A helical surface that mixes small hydrocarbon side chains with charged ones poses an awkward chemical problem: a binder must cover the greasy parts without stripping water from charges it cannot pair. The target here is a tetratricopeptide repeat protein from Nitrospirota, possibly a single domain of it, and the binder is a nanobody. All structures and binding effects below are model predictions, not experimental findings.

Target sequence: MPNPRIEPLKKVLAIDPNDDVAWFGLGKAYMDDGNFEEAAKSLRQCVTVKPTYSAAYFALAQSLQKLNRLDECRTVCATGIDVSTKNGDAMVTKNLETLKLALGS

Starting nanobody: QVQLVESGGGLVQAGGSLRLSCAASGFTSRDIFIHWYRQAPGKEREWVAAILIYRGFTHYADSVKGRFTISRDNAKNTVYLQMNSLKPEDTAVYYCNVQSIFSSSDDPSYWGQGTQVTVSS

The two are predicted to dock like this:
């Protein structure tokens, strides 16, 4: 059974494509299904409509890592660390730093 | 904290109707899904229906579409599952589950105790 969150979230976004919460939820639902390509697309939309969405940078970085799109993943980690630090989201900052270190170079 | 209480189950003849309730308390945000799942003896838990609270959007499993309707009463923080045209194969324990839009599959799941629905022929 496909993730039951996907279809209701798509309906929200068809009506309001600027709903950052719905983009984030859709991305998380695609990650749960292992569909990291669609997850990355959704999470990129999330940070496009709300550039200060700390948690979305981490989820996007995780999805890019799964897709082996490592240069993009490093860029997203760098941006996400800056955003999450400014927001005081220490756990997100730590998670992004850990992921960045795991990528090497 | 968050509590989920299902009610409204019972014994009903095939073709009959029941309305299940899921009372959800302890939430401060409408950025949540409320799901209904069911589990028949010896089977895996099966997803039935979902509602996205802040927008009211709904989605149904094919096996119940057209027969079941999920709805909400925001004043009571309660979600209902109206089950019409019940069949013996709808016999199961029905559970509601709350899921934040922000959660991942790694987050803990919160389930109620469930309510038994038995449909006799």
């Amino acid at each position: 059974m496909p993730n039951p969150r996907i279809e209701p979230l798509k309906k929200v976004l068809a009506i309001d494509p600027n709903d950052d919460v719905a983009w984030f939820g859709l991305g998380k639902a695609y990650m749960d299904d292992g569909n990291f390509e669609e997850a990355a697309k959704s999470l990129r939309q999330c940070v496009t409509v709300k550039p200060t969405y700390s948690a979305a940078y981490f989820a996007l970085a995780q999805s890019l890592q799964k897709l082996n799109r490592l240069d993009e993943c490093r860029t997203v980690c760098a941006t996400g660390i800056d955003v999450s630090t400014k927001n005081g989201d220490a756990m997100v900052t730590k998670n992004l730093e850990t992921l960045k270190l795991a990528l090497g170079s | 904290q968050v509590q989920l209480v299902e009610s409204g189950g019972g014994l009903v003849q095939a073709g009959g109707s029941l309305r299940l309730s899921c009372a959800a308390s302890g939430f401060t945000s409408r950025d949540i899904f409320i799901h209904w799942y069911r589990q028949a003896p010896g089977k895996e838990r099966e997803w039935v229906a979902a509602i996205l609270i802040y927008r009211g959007f709904t989605h149904y499993a094919d096996s119940v579409k057209g027969r079941f309707t999920i709805s909400r009463d925001n004043a009571k923080n309660t979600v209902y599952l109206q089950m019409n045209s019940l069949k013996p194969e709808d016999t199961a324990v029905y559970y509601c589950n709350v899921q934040s839009i922000f959660s991942s599959s790694d987050d803990p799941s919160y389930w109620g105790q469930g309510t038994q629905v038995t449909v006799s022929s």

Residues are numbered sequentially along each chain, not by an antibody scheme. Each mutant carries one change to the nanobody and is compared with the template, meaning the best design so far, which is initially the starting sequence.

Problem: In CDR2, Thr58 makes a backbone hydrogen bond with the target's Lys11. Which way does changing threonine 58 to proline shift predicted affinity?

Solution: Downward; affinity likely drops. The mutant has no reliable modelled pose. Proline lacks an amide hydrogen and restricts the backbone, so it may distort this stretch of CDR2.

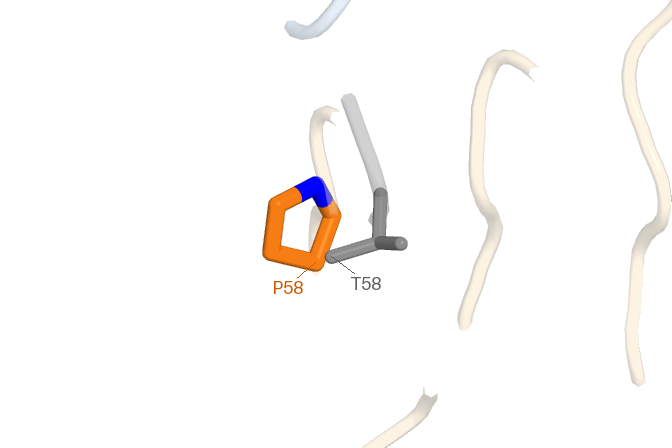
Threonine 58 to proline, with the old side chain gray and the new one orange; target residues, blue in these views, are too distant to appear here. Here and below, any dashes link polar atoms that lie close in one sampled model; only those that persist from model to model count as bonds in the text.

Problem: Phe33, in CDR1, rests against the target's Arg5, Pro8 and Leu9. Is phenylalanine 33 to isoleucine predicted to strengthen or weaken binding?

Solution: It is predicted to weaken it, and no dependable pose emerges. Isoleucine is also hydrophobic, but its shorter, branched shape probably cannot cover this helical patch as a flat ring does.

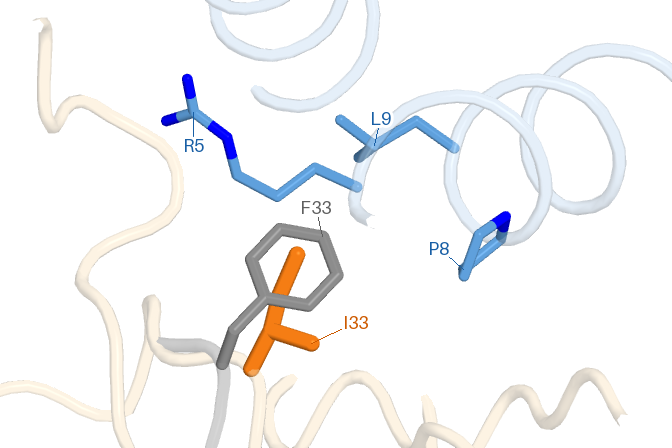
Phenylalanine 33 to isoleucine, beside the target's Arg5, Pro8 and Leu9.

Problem: The template's Thr58 has its backbone hydrogen bond with the target's Lys11. What is the expected outcome of threonine 58 to arginine?

Solution: Binding is likely comparable, and the template stays. Arg58 makes no lasting contact, but the binder's Tyr54 now leans on the target's Asp19, and its Ser100 and Ser103 gain hydrogen bonds to the target's Arg5. Either these gains offset the lost bond, or that bond matters little.

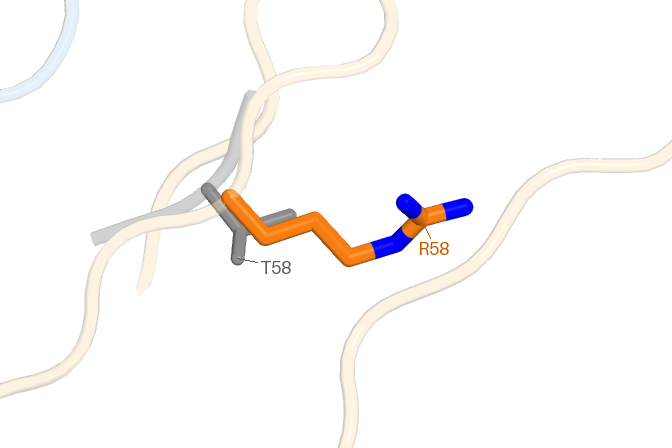
Threonine 58 to arginine, with no target residue near enough to draw.

Problem: Leu52, in CDR2, only grazes the target's Leu9 and Val12. If leucine 52 is changed to aspartate, is binding predicted to drop?

Solution: Yes, it is predicted to drop sharply, and the complex cannot be modelled with confidence. Despite its light contact, leucine may fill a hydrophobic space that supports the loop. A shorter, charged side chain would suit that space poorly.

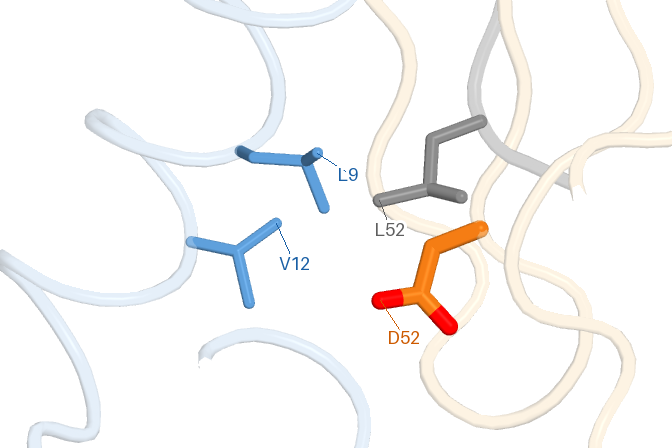
Leucine 52 to aspartate, near the target's Leu9 and Val12.

Problem: Ser109, in CDR3, has no consistent contact with the target. In which direction does serine 109 to alanine move predicted affinity?

Solution: Neither; affinity is likely about the same, and the change is not kept. Alanine also stays clear of the target, so the hydroxyl seems to contribute little.

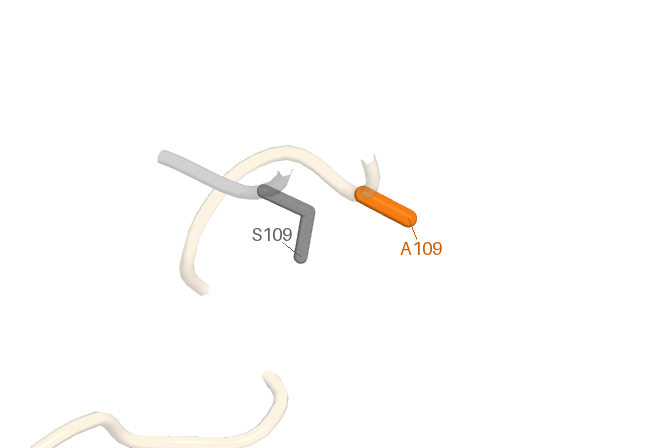
Serine 109 to alanine, with no target residue in drawing range.

Problem: Arg55, in CDR2, lies against the target's Val12 and forms a salt bridge with its Asp19. Should arginine 55 to glycine strengthen or weaken predicted binding?

Solution: It is predicted to weaken it greatly, leaving no trustworthy pose. Arginine offers a hydrocarbon stem to the valine and a positive tip to the aspartate. Glycine supplies neither and may also loosen the loop.

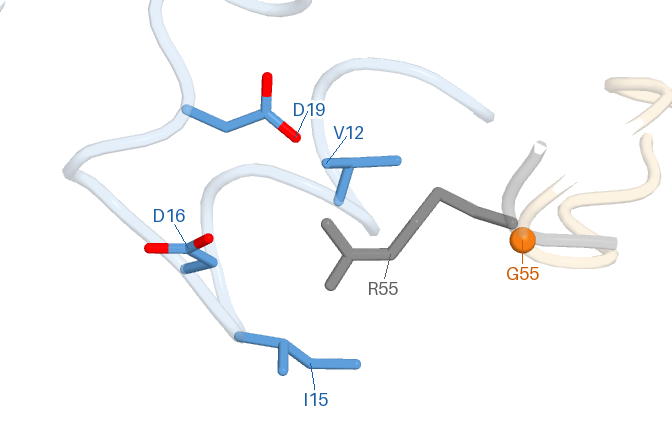
Arginine 55 to glycine, laid onto the template's pose, with the target's Val12, Ile15, Asp16 and Asp19.

Problem: Ile101, in CDR3, brushes the target's Arg5, Val21 and Gly25. How is isoleucine 101 to valine expected to compare with the template?

Solution: Binding is likely improved, and this mutant becomes the template. Val101 and its neighbor Ser100 gain backbone hydrogen bonds with the target's Arg5, while the binder's Tyr54 settles against the target's Asp19. Trimming one carbon may let CDR3 sit closer while keeping a branched, nonpolar side chain.

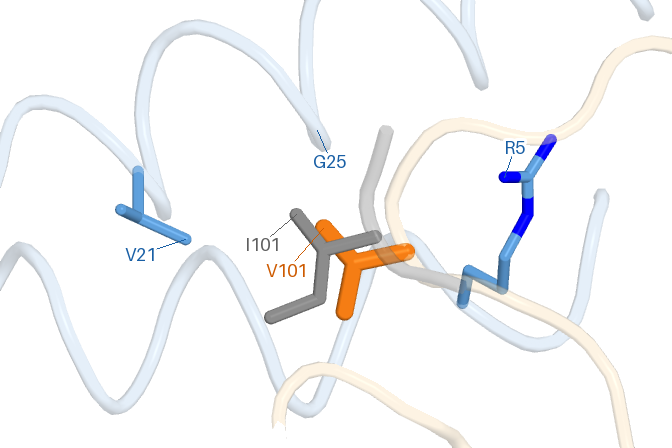
Isoleucine 101 to valine, with the target's Arg5, Val21 and Gly25.

Problem: Phe57, in CDR2, covers the target's Pro8, Lys11, Val12 and Ile15. With phenylalanine 57 changed to proline, is binding predicted to drop?

Solution: Yes, a large drop is predicted, and no convincing pose is found. Proline removes the broad ring from a largely nonpolar helix face, and probably strains the loop as well.

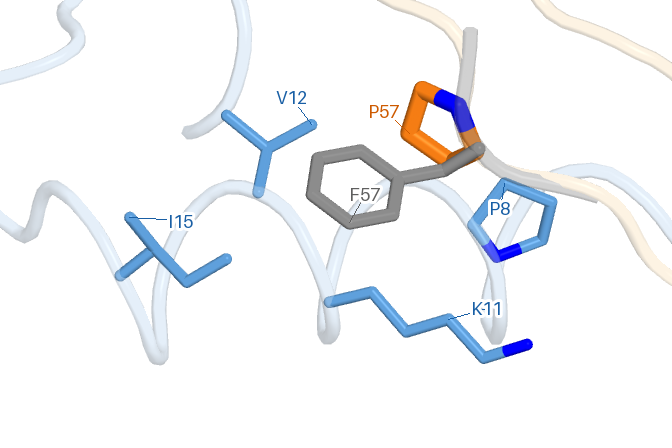
Phenylalanine 57 to proline, laid onto the template's pose, with the target's Pro8, Lys11, Val12 and Ile15.

Problem: The template's Phe57 sits on that same patch, from the target's Pro8 to Ile15. Which way does phenylalanine 57 to tyrosine shift predicted affinity?

Solution: Steeply downward; affinity likely falls. Tyrosine touches the same residues, but the binder's Tyr54 loses its hydrogen bond and packing with the target's Asp19, and Arg55 loses a salt bridge the template makes with the target's Asp16. Accommodating the hydroxyl may displace the rest of CDR2.

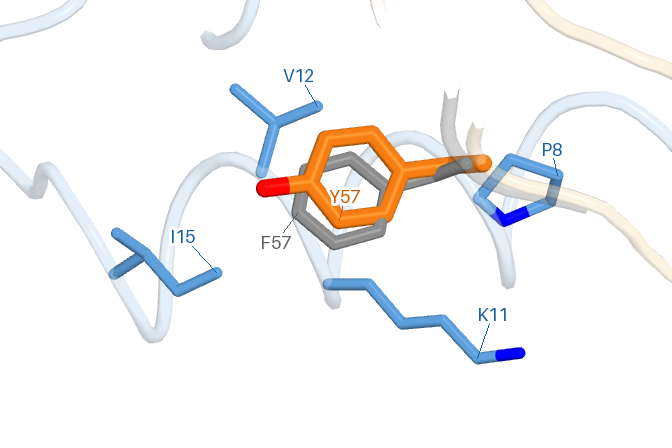
Phenylalanine 57 to tyrosine, against the target's Pro8, Lys11, Val12 and Ile15.

Problem: The backbone of Val101 hydrogen-bonds with the target's Arg5. Is valine 101 to glutamate predicted to strengthen or weaken binding?

Solution: It is predicted to weaken it severely. The pose shifts, leaving Glu101 in faint contact with the target's Lys28. The binder's His35 and Gln99 gain contacts with the target's Arg5, but its Phe57, Thr58 and His59 lose theirs with the target's Ile15, Lys11 and Glu7, respectively. A long, charged side chain probably does not fit where valine sits.

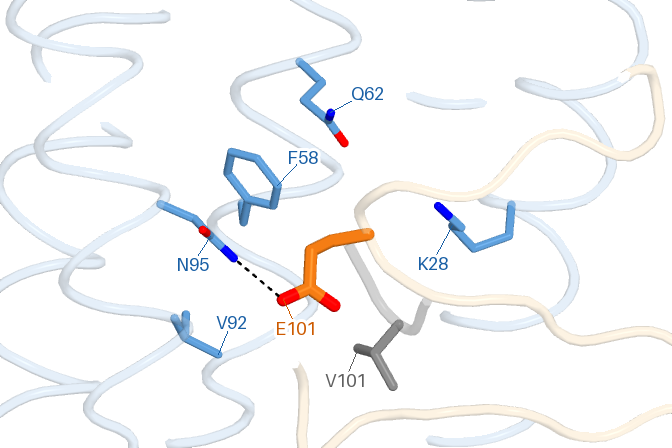
Valine 101 to glutamate, with the old binder laid onto the new pose, near the target's Lys28, Phe58, Gln62, Val92 and Asn95.

Problem: Ser103, in CDR3, also bonds through its backbone to the target's Arg5. What outcome is expected from serine 103 to glutamine?

Solution: Binding is likely impaired. Glutamine keeps the backbone hydrogen bond, so the contacts do not explain the loss. A small side chain may simply suit the loop's shape better.

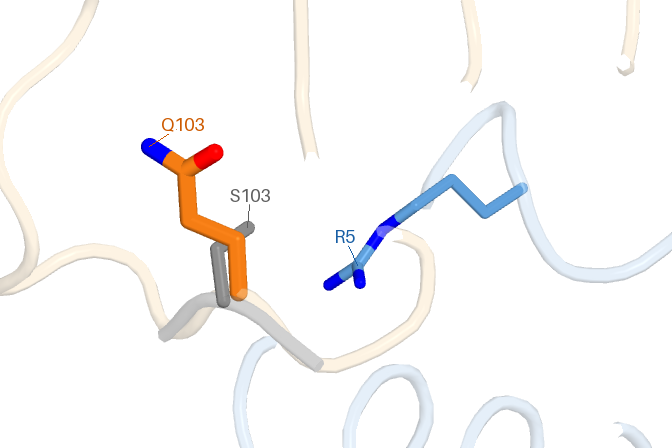
Serine 103 to glutamine, beside the target's Arg5.

Problem: Asp31, in CDR1, lightly touches the target's Val21. If aspartate 31 is changed to asparagine, is binding predicted to drop?

Solution: No, it is predicted to rise, and the change joins Val101 in the template. The contact remains just as light and offers no explanation. One possibility is that a neutral amide costs less than a carboxylate to place beside a nonpolar side chain.

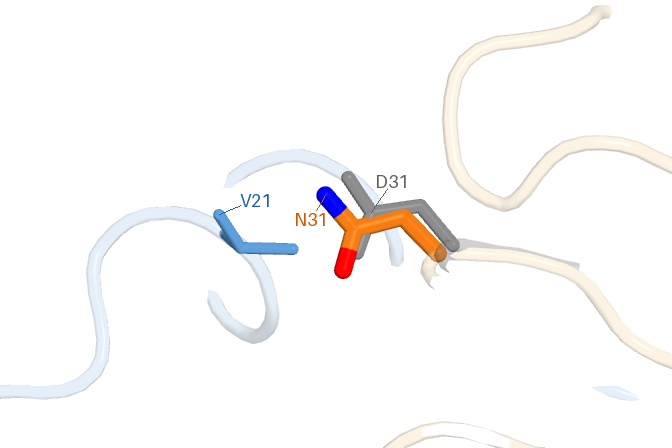
Aspartate 31 to asparagine, near the target's Val21.

Problem: Thr58 still has its backbone hydrogen bond with the target's Lys11. In which direction does threonine 58 to isoleucine move predicted affinity?

Solution: Far downward; affinity likely drops. Ile58 only skims the lysine. The missing bond is not a sufficient reason, since arginine also loses it with no predicted penalty, albeit on an earlier template. The position may prefer polar side chains, which would fit the proline result too.

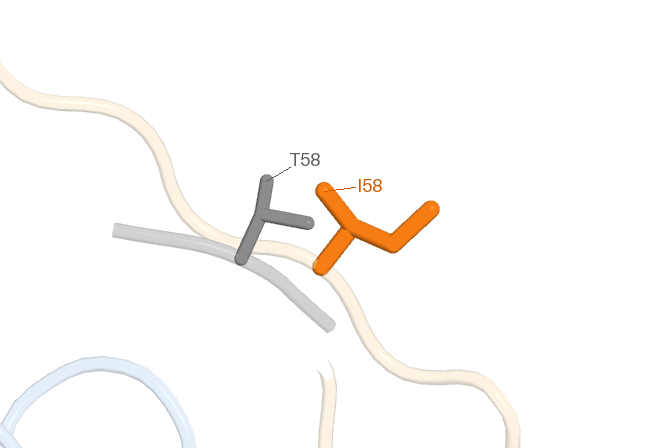
Threonine 58 to isoleucine, with no target residue close enough to show.

Problem: Leu52 now makes glancing contact with the target's Pro8, Leu9 and Val12. Should leucine 52 to alanine strengthen or weaken predicted binding?

Solution: It is predicted to weaken it greatly, with no reliable pose. Alanine adds no charge yet fares badly, as aspartate does. Together they suggest that leucine's hydrophobic bulk is needed, perhaps to brace the neighboring binder side chains.

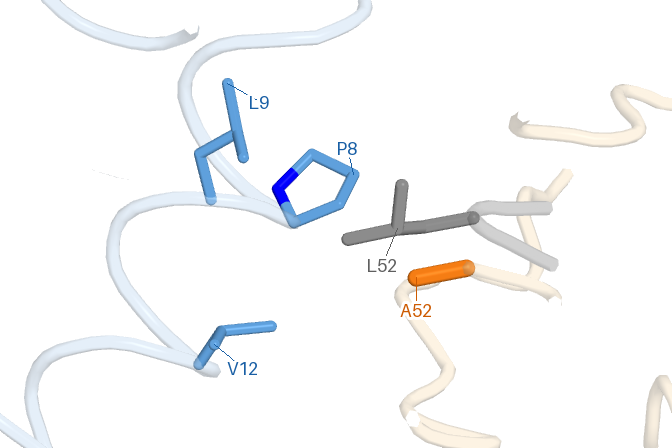
Leucine 52 to alanine, near the target's Pro8, Leu9 and Val12.

Problem: Gln99, in CDR3, lies against the target's Arg5. How is glutamine 99 to lysine expected to compare with the template?

Solution: Binding is likely much impaired. Lys99 holds no stable contact, and a hydrogen bond gained between the binder's Ser105 and the target's Asp32 does not compensate. Losing glutamine's fit against the arginine is a plausible cause, perhaps compounded by repulsion between positive charges.

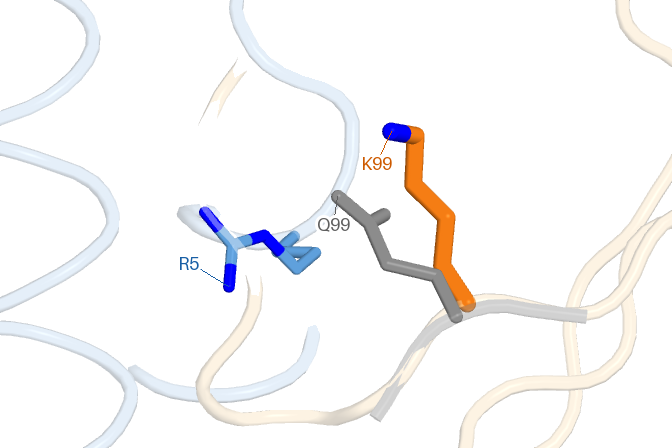
Glutamine 99 to lysine, beside the target's Arg5.

Problem: Tyr54, in CDR2, hydrogen-bonds to the target's Asp19 and rests on both that residue and Val21. With tyrosine 54 changed to glutamate, is binding predicted to drop?

Solution: Yes, it is predicted to drop. Glu54 does not stay in contact, and the neighboring Arg55 loses its salt bridge with the target's Asp16. The change replaces a ring and a hydrogen bond donor with a negative charge, which this acidic loop of the target probably repels.

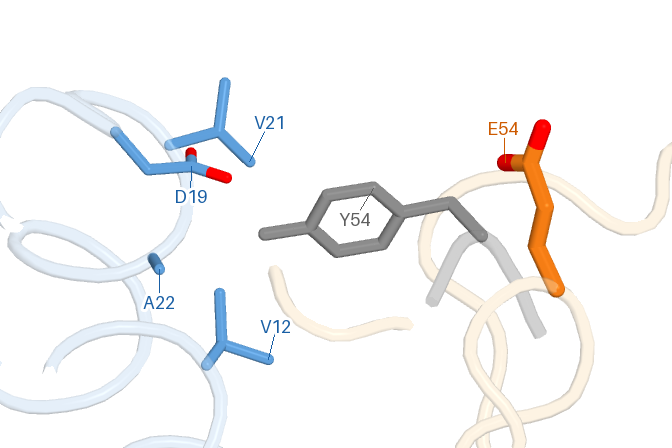
Tyrosine 54 to glutamate, with the target's Val12, Asp19, Val21 and Ala22.

Problem: The template's Gln99 leans on the target's Arg5. Which way does glutamine 99 to glycine shift predicted affinity?

Solution: Sharply downward; affinity likely falls as the contact disappears. Glycine is uncharged, so repulsion cannot explain both mutants at this position. Glutamine's own packing seems the likelier common factor.

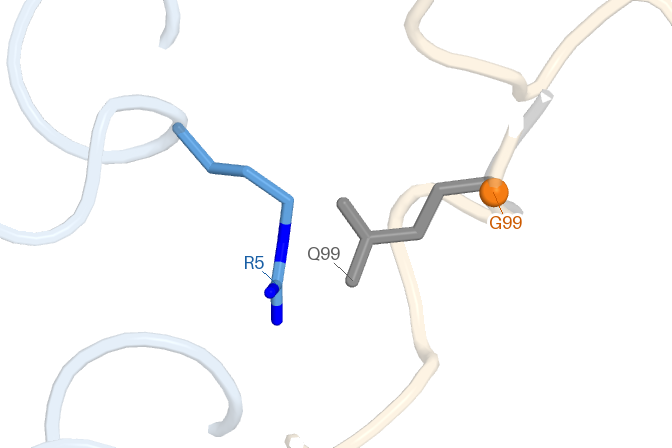
Glutamine 99 to glycine, beside the target's Arg5.

Problem: Gly56, in CDR2, has no persistent contact with the target. Is glycine 56 to aspartate predicted to strengthen or weaken binding?

Solution: It is predicted to strengthen it, and this mutant becomes the template. Asp56 makes no lasting contact either. However, the binder's Tyr54 gains a hydrogen bond to the backbone of the target's Ala22, His59 meets the target's Lys11, and Ser103 adds a hydrogen bond to the target's Arg5, while Thr58 loses its bond with Lys11. The effect is probably indirect: aspartate is often comfortable in tight turns and may steady CDR2.

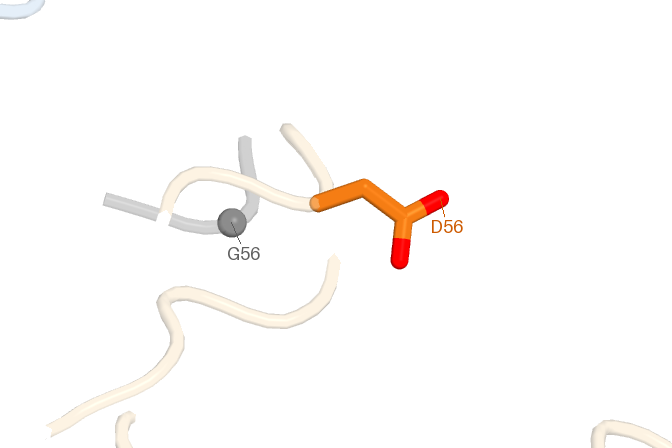
Glycine 56 to aspartate, with no target residue near enough to draw.

The best design overall combines isoleucine 101 to valine, aspartate 31 to asparagine and glycine 56 to aspartate. It is predicted to bind far better than the starting nanobody, and its interface is modelled with confidence.

Final nanobody: QVQLVESGGGLVQAGGSLRLSCAASGFTSRNIFIHWYRQAPGKEREWVAAILIYRDFTHYADSVKGRFTISRDNAKNTVYLQMNSLKPEDTAVYYCNVQSVFSSSDDPSYWGQGTQVTVSS

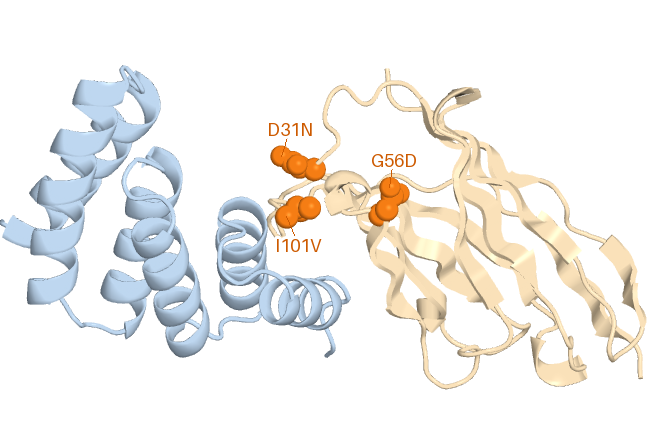
The whole final complex, with the target pale blue, the binder pale orange and the side chains that differ from the start as orange spheres.

The predictions favor a binder that covers the target's helix around Pro8, Leu9 and Val12 with phenylalanines at 33 and 57, backed by a bulky, nonpolar Leu52. At the target's acidic loop, they favor a ring with a donor group at 54 and a long positive side chain at 55, with Tyr54 reaching the target's Asp19 and Arg55 pairing with its Asp16 and Asp19. Around the target's Arg5, they favor neutral Gln99 and compact Val101 and Ser103, whose backbones bond to the arginine. Asn31 and Asp56 appear to help less directly.

The binder's His35 and Trp47 on the target's Pro4, His59 along the helix, Phe102 on the target's Val21 and Phe24, and Ser105 at its Asp32 round out the modelled interface, though none is tested by a change. Also untested is the binder's Lys65, which sits close to the like charge of the target's Lys11.

The predictions argue against acidic side chains at binder positions 52, 54 and 101, against shrinking 33, 52, 55 or 99, and against lysine at 99, glutamine at 103, proline at 57 or 58, and isoleucine at 58. Even an added hydroxyl at 57 is disfavored: this target seems to want its nonpolar helix face met by a plain hydrocarbon ring, with the polar groups placed where its own charges can pair with them.